Side-chain choices for an antibody Fv against a Jannaschia protein

An exposed strand poses an awkward chemical problem: its backbone needs hydrogen-bond partners, while the greasy and charged side chains around it need quite different company. The site here combined such a strand with a neighboring helix and acidic loops, on a regulator of ribonuclease activity B domain-containing protein from Jannaschia.

Target sequence, possibly one domain of the protein: MTFDYAAQKAETERLWAEMSAAHDLPAEGRLDLHFFPDGADADATEFMGWLEDNGFEVEHYPADDDPEEGDDGRETIEAQTGVMPLSPATIHAEERRTTEAALRFGFRPDGWGFMGA

Starting Fv: VH: QVQLVESGGGVVRPGRSLRLSCAASGFTVRSSEMNWVRQAPGKGLEWVAYIENGGDTTYYRDSVKGRFTISRDDSKNTLYLQMNSLRTEDTAVYYCARAQIYYYKQPNRVRYINVWGLGTTVTVSS VL: DIVMTQSPLSLSVTPGEPASISCRSSQSLVNPNGYNLLDWYLQKPGHSPQLLIYLASNRFSGVPDRFSGSGSGTEYTLKISRVEAEDVGVYYCMQTLQDPLTFGQGTKLEIK

Backbone model:
Amino acid sequence: MTFDYAAQKAETERLWAEMSAAHDLPAEGRLDLHFFPDGADADATEFMGWLEDNGFEVEHYPADDDPEEGDDGRETIEAQTGVMPLSPATIHAEERRTTEAALRFGFRPDGWGFMGA
Amino acid sequence: QVQLVESGGGVVRPGRSLRLSCAASGFTVRSSEMNWVRQAPGKGLEWVAYIENGGDTTYYRDSVKGRFTISRDDSKNTLYLQMNSLRTEDTAVYYCARAQIYYYKQPNRVRYINVWGLGTTVTVSS
Amino acid sequence: DIVMTQSPLSLSVTPGEPASISCRSSQSLVNPNGYNLLDWYLQKPGHSPQLLIYLASNRFSGVPDRFSGSGSGTEYTLKISRVEAEDVGVYYCMQTLQDPLTFGQGTKLEIK
Repeated sequence: MTFDYAAQKAETERLWAEMSAAHDLPAEGRLDLHFFPDGADADATEFMGWLEDNGFEVEHYPADDDPEEGDDGRETIEAQTGVMPLSPATIHAEERRTTEAALRFGFRPDGWGFMGA
Repeated sequence: QVQLVESGGGVVRPGRSLRLSCAASGFTVRSSEMNWVRQAPGKGLEWVAYIENGGDTTYYRDSVKGRFTISRDDSKNTLYLQMNSLRTEDTAVYYCARAQIYYYKQPNRVRYINVWGLGTTVTVSS
Repeated sequence: DIVMTQSPLSLSVTPGEPASISCRSSQSLVNPNGYNLLDWYLQKPGHSPQLLIYLASNRFSGVPDRFSGSGSGTEYTLKISRVEAEDVGVYYCMQTLQDPLTFGQGTKLEIK
């Protein structure tokens, strides 16, 4: 399946507009990007290696061997940028390049976040 | 370093007014959610009010609505609590507290209070 | 209002022994994105509260790794693997899912 980058961009623009209407957002900060495996063949080691090589700080949450009821316990990878301008355009630029890598290694994007000022 | 220092507590009779101040350093008050939390003598913590980051939107516990006003002065980097029509049950240590906001996937606020002031004591008695 | 119920309300522990404190909410604390909006605080004698655990399970900066949080939905637990003398105080859980923000009653931890 081809990933729909136009839909991803539109969602990022919508979310930013909603957040900006409700609150003052910081002009810059560290962006978090979230990923989970898209199947049993996902290669976390290779994807984390790519992220580290491309300037991200990486946190890896392995699958939970004994998940609590209501918790899926799935593997998650989180990638954090350095301090960068925060805007729909700059966020989507990071989304796009990391999503392209994630898909190559069998991961899917799961949104983005940042700490308020 | 982030720091919060309250002042303006005292002893007052019921029905009187008092204004608490909270001087902040190490961050901009306007950019954070700011809270007042109180603790009556020998009792637990009780949230009083907060003011949202970036705007003038305020929230209050029911027992203080209409009597207390939370506000900030951006030029002084200071949070206030104006307390009118004070009652004996308002007797407490009042803490200024900063919550940090995390934005993820939705405009819903994910927040947690991570800085507390030293507290200032308000005693309402006849 | 969301009612937060802690148990036990008082706990006396021999140094080096584990401790466990429960917090139950009157409704789920899970937000639309799957975060458990439950935090844990310690108030040491004579001091203001300090954050220990945020979002149910994340240790705040500088908090020793003997503290851990777990749980989801309506049931949450704070564990101390080996209680030390400096852990004495009152522990509070707090929900931030909806207004008014509400705390549990507190659990006083003492050294036996």

Every structure and every effect on binding below was computed, not measured. Numbering is sequential along each chain, and antibody residues carry a VH or VL label.

At the start, CDR-H3 ran along the strand, with VH Ile101, Tyr103 and Lys105 making backbone hydrogen bonds to target Gly116, Phe114 and Trp112, respectively. Each mutant was built from and compared with the parent, meaning the best design up to that point.

Tryptophan in place of VH Tyr112 was predicted to strengthen binding greatly. Both rings lay against target Met115, and the mutant added a hydrogen bond from VH Arg98 to the backbone of target Ala117. The broader indole probably covered the flexible, nonpolar methionine better. This mutant became the parent.

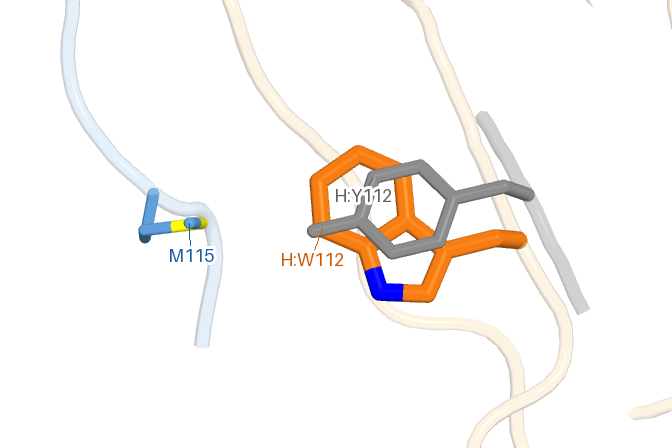
Tryptophan (orange) in place of VH Tyr112 (gray), beside target Met115 (blue). Only one of the repeated predictions is pictured each time, with dashes for its possible hydrogen bonds; the text goes by what most predictions agree on, which may be fewer bonds.

Arginine in place of VH Tyr103 was strongly disfavored by the calculation. The tyrosine had nestled among target Met19, Leu25, Phe114 and Gly116, whereas the mutant could not be placed reliably. A charged group presumably suited that largely nonpolar pocket poorly, and the tyrosine stayed.

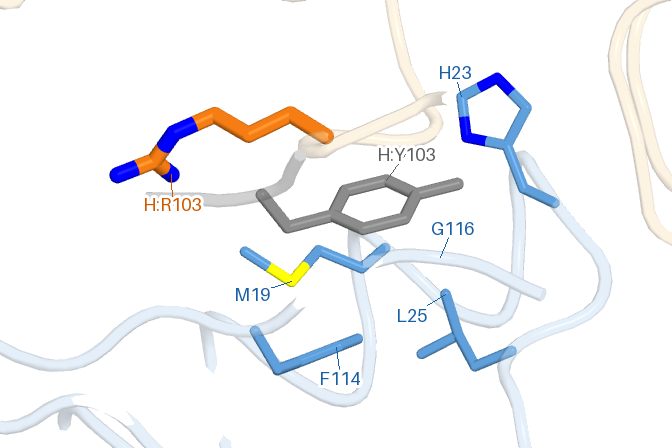
Arginine in place of VH Tyr103, overlaid on the parent's pose, with target Met19, His23, Leu25 and Phe114.

Arginine in place of VH Tyr102, together with phenylalanine in place of VH Tyr103, was predicted to weaken binding sharply. The phenylalanine retained the pocket contacts. The arginine turned a hydrogen bond with target Asp32 into a salt bridge but lost contact with target Gly113 and Phe114, while VH Tyr104 let go of target Asp110 and Trp112. That cast suspicion on the arginine, though this pair alone could not settle it. Neither swap was kept.

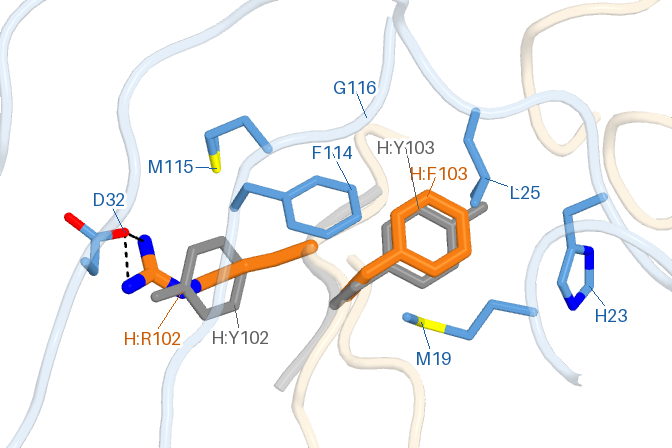
Arginine and phenylalanine in place of VH Tyr102 and Tyr103, with target Met19, His23, Asp32, Phe114 and Met115.

With arginine in place of VH Glu52, in CDR-H2, predicted binding was much weaker. The glutamate had hydrogen-bonded to target His23. Arginine only grazed that histidine, and VH Asn53 lost its contact with it too. The longer, oppositely charged side chain may have unsettled this corner, so the parent stood.

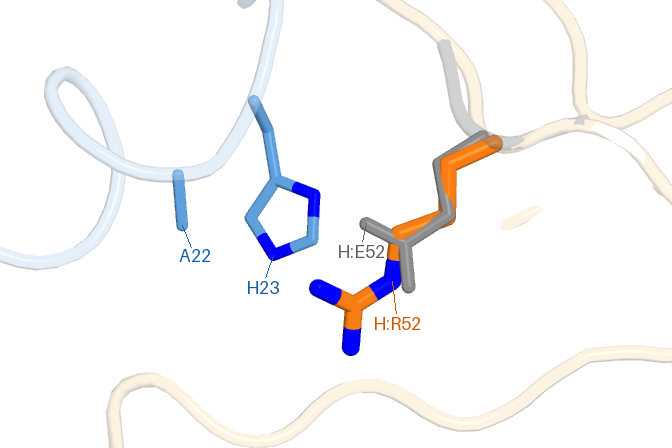
Arginine in place of VH Glu52, near target Ala22 and His23.

Proline in place of VH Arg109, combined with tyrosine in place of VL Leu97, was favored by the calculation. Proline rested on target His23 as arginine had, and neither residue at VL 97, in CDR-L3, touched the target consistently. New contacts appeared between VH Lys105 and target Gly111, and between VH Pro107 and target Leu15. Proline may have stiffened CDR-H3 in a useful shape, but the swaps were never separated. Both were carried forward.

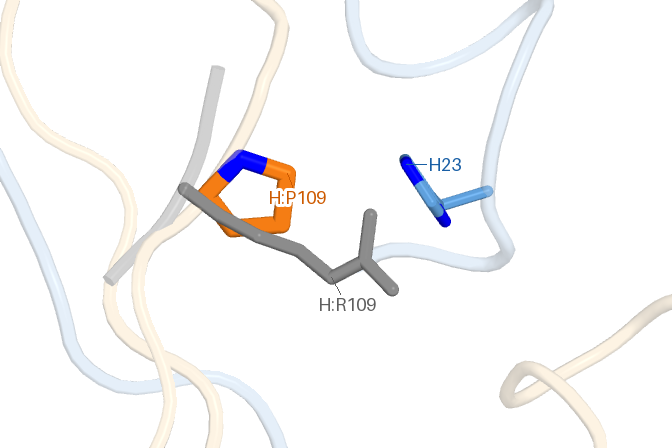
Proline in place of VH Arg109, beside target His23.

Leucine in place of VH Ile101 was predicted to strengthen binding, and it joined the parent. The backbone hydrogen bond to target Gly116 persisted, and a contact between VL Ser72 and target Glu69 disappeared. The contacts did not explain the gain.

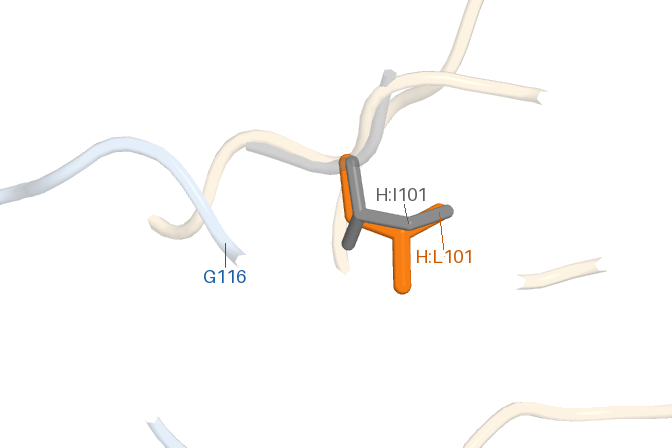
Leucine in place of VH Ile101, beside target Gly116.

Phenylalanine in place of VH Tyr103, this time alone, left predicted binding about the same. It gave up the parent's hydrogen bond to target His23 but preserved the packing and the backbone pairing, so the ring apparently mattered more than its hydroxyl. This also pointed to arginine at VH 102 as the trouble in the earlier pair, although the parent had since changed. Tyrosine was retained.

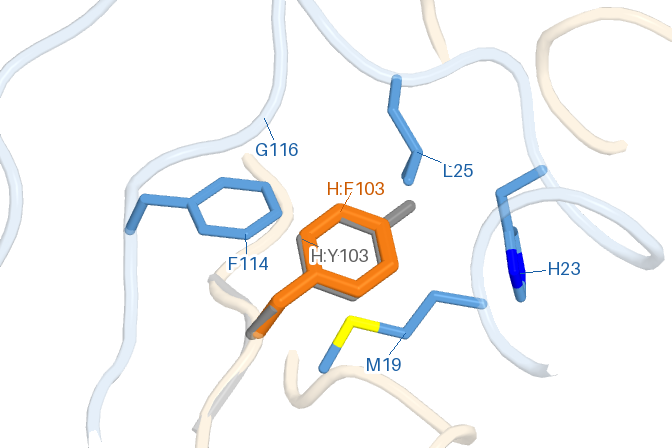
Phenylalanine in place of VH Tyr103, among target Met19, His23, Leu25 and Phe114.

Histidine in place of VH Gln106 made no appreciable difference to the calculation and was not adopted. Either side chain merely brushed Leu15 and Met19 on the target helix, which suggested that little depended on it. An added contact between VH Asn53 and target Asp24 brought no evident benefit.

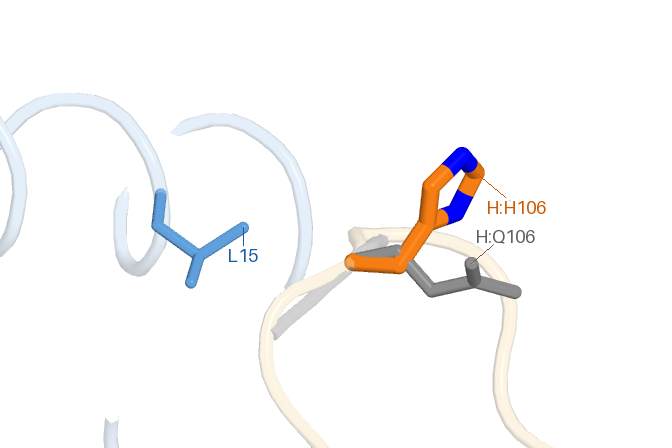
Histidine in place of VH Gln106, near target Leu15.

Methionine in place of VH Tyr102 was predicted to weaken binding. Tyrosine had covered target Gly113, Phe114 and Met115 while hydrogen-bonding to target Asp32, and methionine kept only the Met115 contact. Glycine leaves a bare patch on a strand where a flat ring can lie, and a flexible nonpolar chain seemed a poor substitute. The swap was dropped.

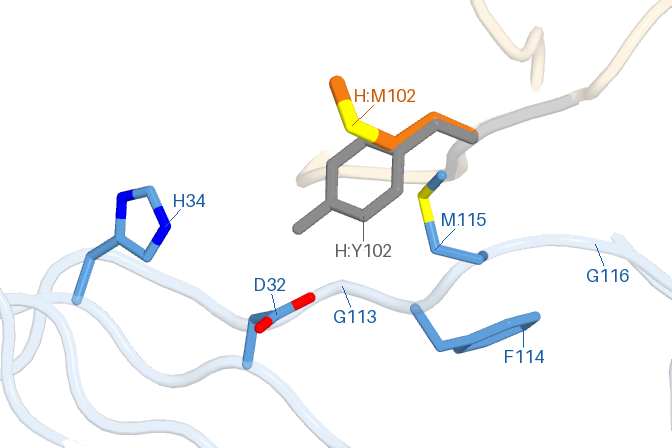
Methionine in place of VH Tyr102, with target Asp32, Gly113, Phe114 and Met115.

A mutant with threonine in place of VH Tyr102 and valine in place of VH Tyr103 was heavily disfavored and set aside. No trustworthy bound arrangement emerged. Both new residues are comfortable in strands, but they were probably too short to replace rings that had reached target Asp32 on one side and the helix on the other.

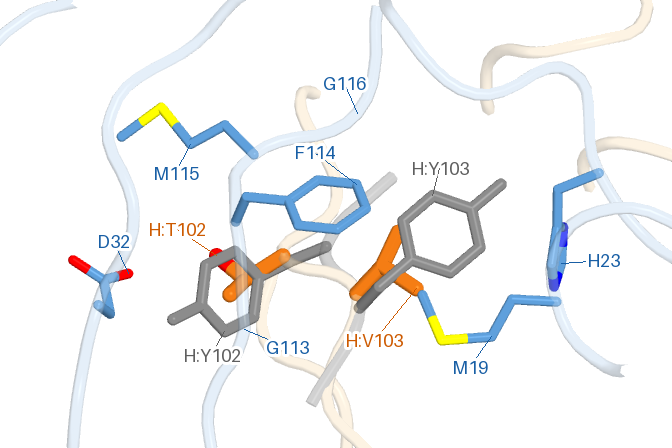
Threonine and valine in place of VH Tyr102 and Tyr103, with target Met19, His23, Asp32 and Phe114.

Putting valine in place of VH Tyr102 and asparagine in place of VH Tyr104 weakened predicted binding severely. Valine touched only target Met115. VH Tyr104 had lain against target His34, Trp112 and Gly113, hydrogen-bonding to that histidine and to the target Asp110 backbone, whereas asparagine hardly reached the surface. The bond from VH Arg98 to target Ala117 also went. Both missing rings plausibly contributed, and the parent was unchanged.

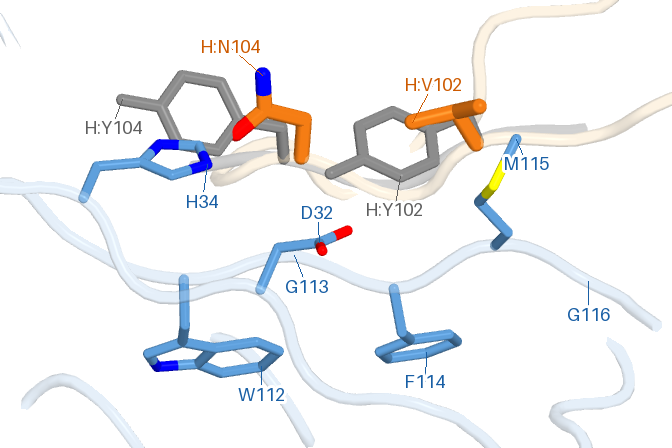
Valine and asparagine in place of VH Tyr102 and Tyr104, with target Asp32, His34, Trp112 and Met115.

Alanine in place of VH Tyr102, paired with serine in place of VH Gln106, was disfavored and discarded. Alanine held on to target Met115 alone, and serine stayed as peripheral as glutamine. VH Tyr104 lost its hydrogen bonds to target His34 and the Asp110 backbone, but VH Lys105 picked up both partners, which may have cushioned the loss.

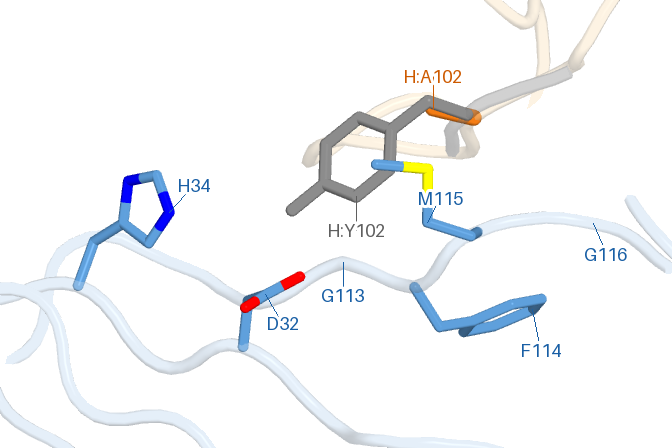
Alanine in place of VH Tyr102, with target Asp32, His34, Gly113 and Met115.

For glutamine in place of VH Tyr102, the prediction was weaker binding. Although able to form hydrogen bonds, glutamine made none to target Asp32 and contacted only target Met115. Polarity without the ring's shape and reach appeared insufficient, so tyrosine remained.

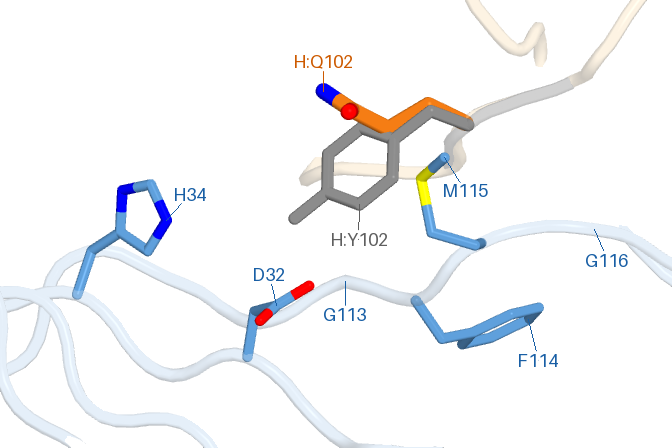
Glutamine in place of VH Tyr102, with target Asp32, Gly113, Phe114 and Met115.

Isoleucine in place of VH Leu101, along with glutamate in place of VH Tyr104, was predicted to weaken binding. The backbone bond at VH 101 survived, but glutamate lost the tyrosine's hydrogen bonds and only skimmed the target. VH Lys105 moved its salt bridge from target Asp110 to target Glu95, and VH Pro107 left target Leu15. An acid near target Asp110 may have been unwelcome, but this mutant also undid a favored swap, so the blame could not be assigned. It was not kept.

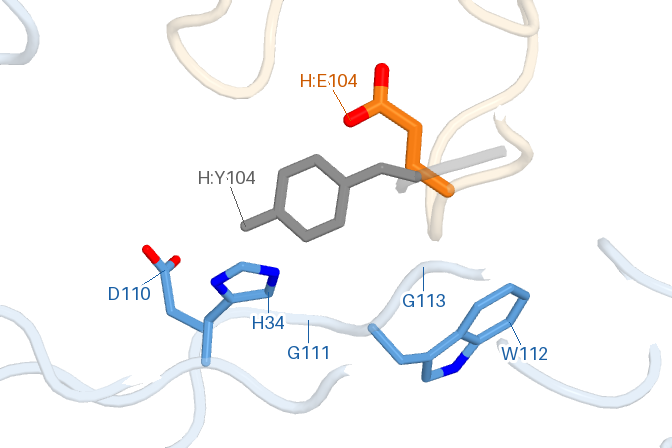
Glutamate in place of VH Tyr104, with target His34, Asp110, Trp112 and Gly113.

Serine in place of VH Arg30, in CDR-H1, was essentially neutral in the calculation. The salt bridge to target Asp24 vanished, as did a contact between VL Ser72 and target Glu68. Ion pairs at a rim often gain little over their interactions with water, which may have applied here. The parent kept its arginine.

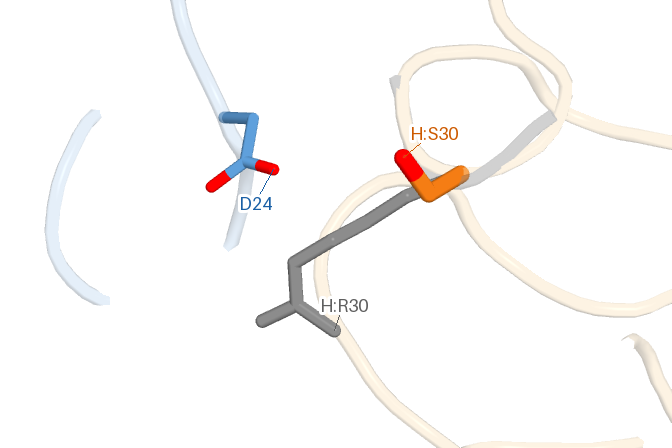
Serine in place of VH Arg30, near target Asp24.

Tyrosine in place of VH Glu52, with lysine in place of VH Tyr103, was strongly disfavored, and the mutant had no dependable placement on the target. In this parent the glutamate only lightly touched target Ala22 and His23, while VH Tyr103 filled the pocket. The lysine was therefore the likelier cause, echoing arginine there, though bulk at VH 52 could also have hurt. Neither swap was taken up.

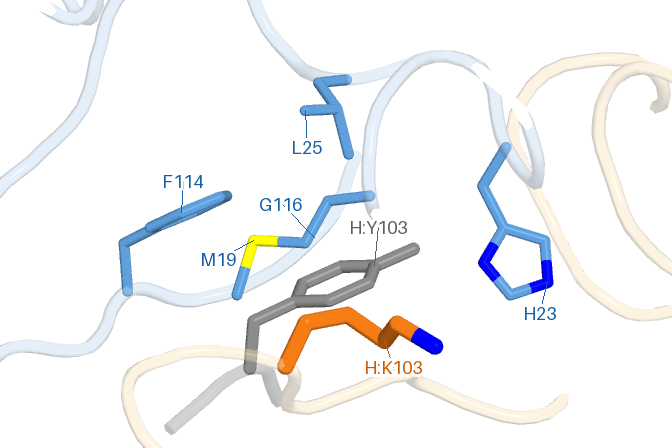
Lysine in place of VH Tyr103, overlaid on the parent's pose, with target Met19, His23, Leu25 and Phe114.

The best design overall carried VH Leu101, VH Pro109, VH Trp112 and VL Tyr97. It was predicted to bind far more strongly than the start, and its interface was modelled with confidence.

Its sequence: VH: QVQLVESGGGVVRPGRSLRLSCAASGFTVRSSEMNWVRQAPGKGLEWVAYIENGGDTTYYRDSVKGRFTISRDDSKNTLYLQMNSLRTEDTAVYYCARAQLYYYKQPNPVRWINVWGLGTTVTVSS VL: DIVMTQSPLSLSVTPGEPASISCRSSQSLVNPNGYNLLDWYLQKPGHSPQLLIYLASNRFSGVPDRFSGSGSGTEYTLKISRVEAEDVGVYYCMQTYQDPLTFGQGTKLEIK

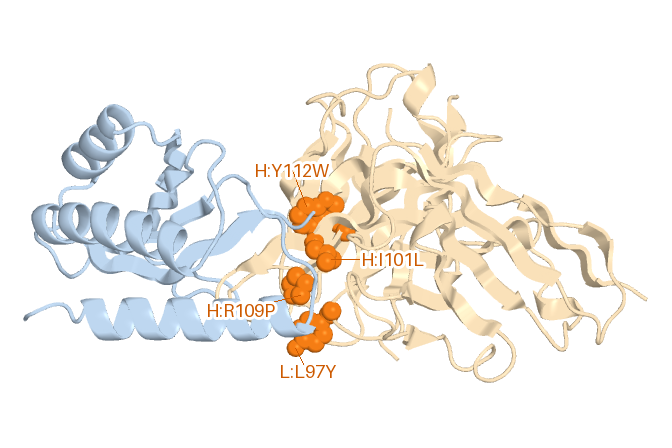
The final complex, with the target pale blue, the Fv pale orange and side chains that differ from the start as orange spheres.

The predictions favored a CDR-H3 that paired with the target strand through the backbones of VH 101, 103 and 105 and presented three consecutive rings. VH 102 did best as tyrosine, covering target Gly113 and reaching Asp32. VH 103 accepted tyrosine or phenylalanine in the pocket by target Met19, Leu25 and Phe114. Tyrosine also appeared preferable at VH 104, against target His34, although it was only changed in double mutants.

Around that core, the calculation preferred tryptophan at VH 112 over target Met115, leucine at VH 101, and VH Pro109 with VL Tyr97 as a pair, while VH 30 and 106 tolerated the single swaps tried. It disfavored positive charge in the VH 103 pocket, arginine at VH 52, and every mutant that removed one of the three central rings.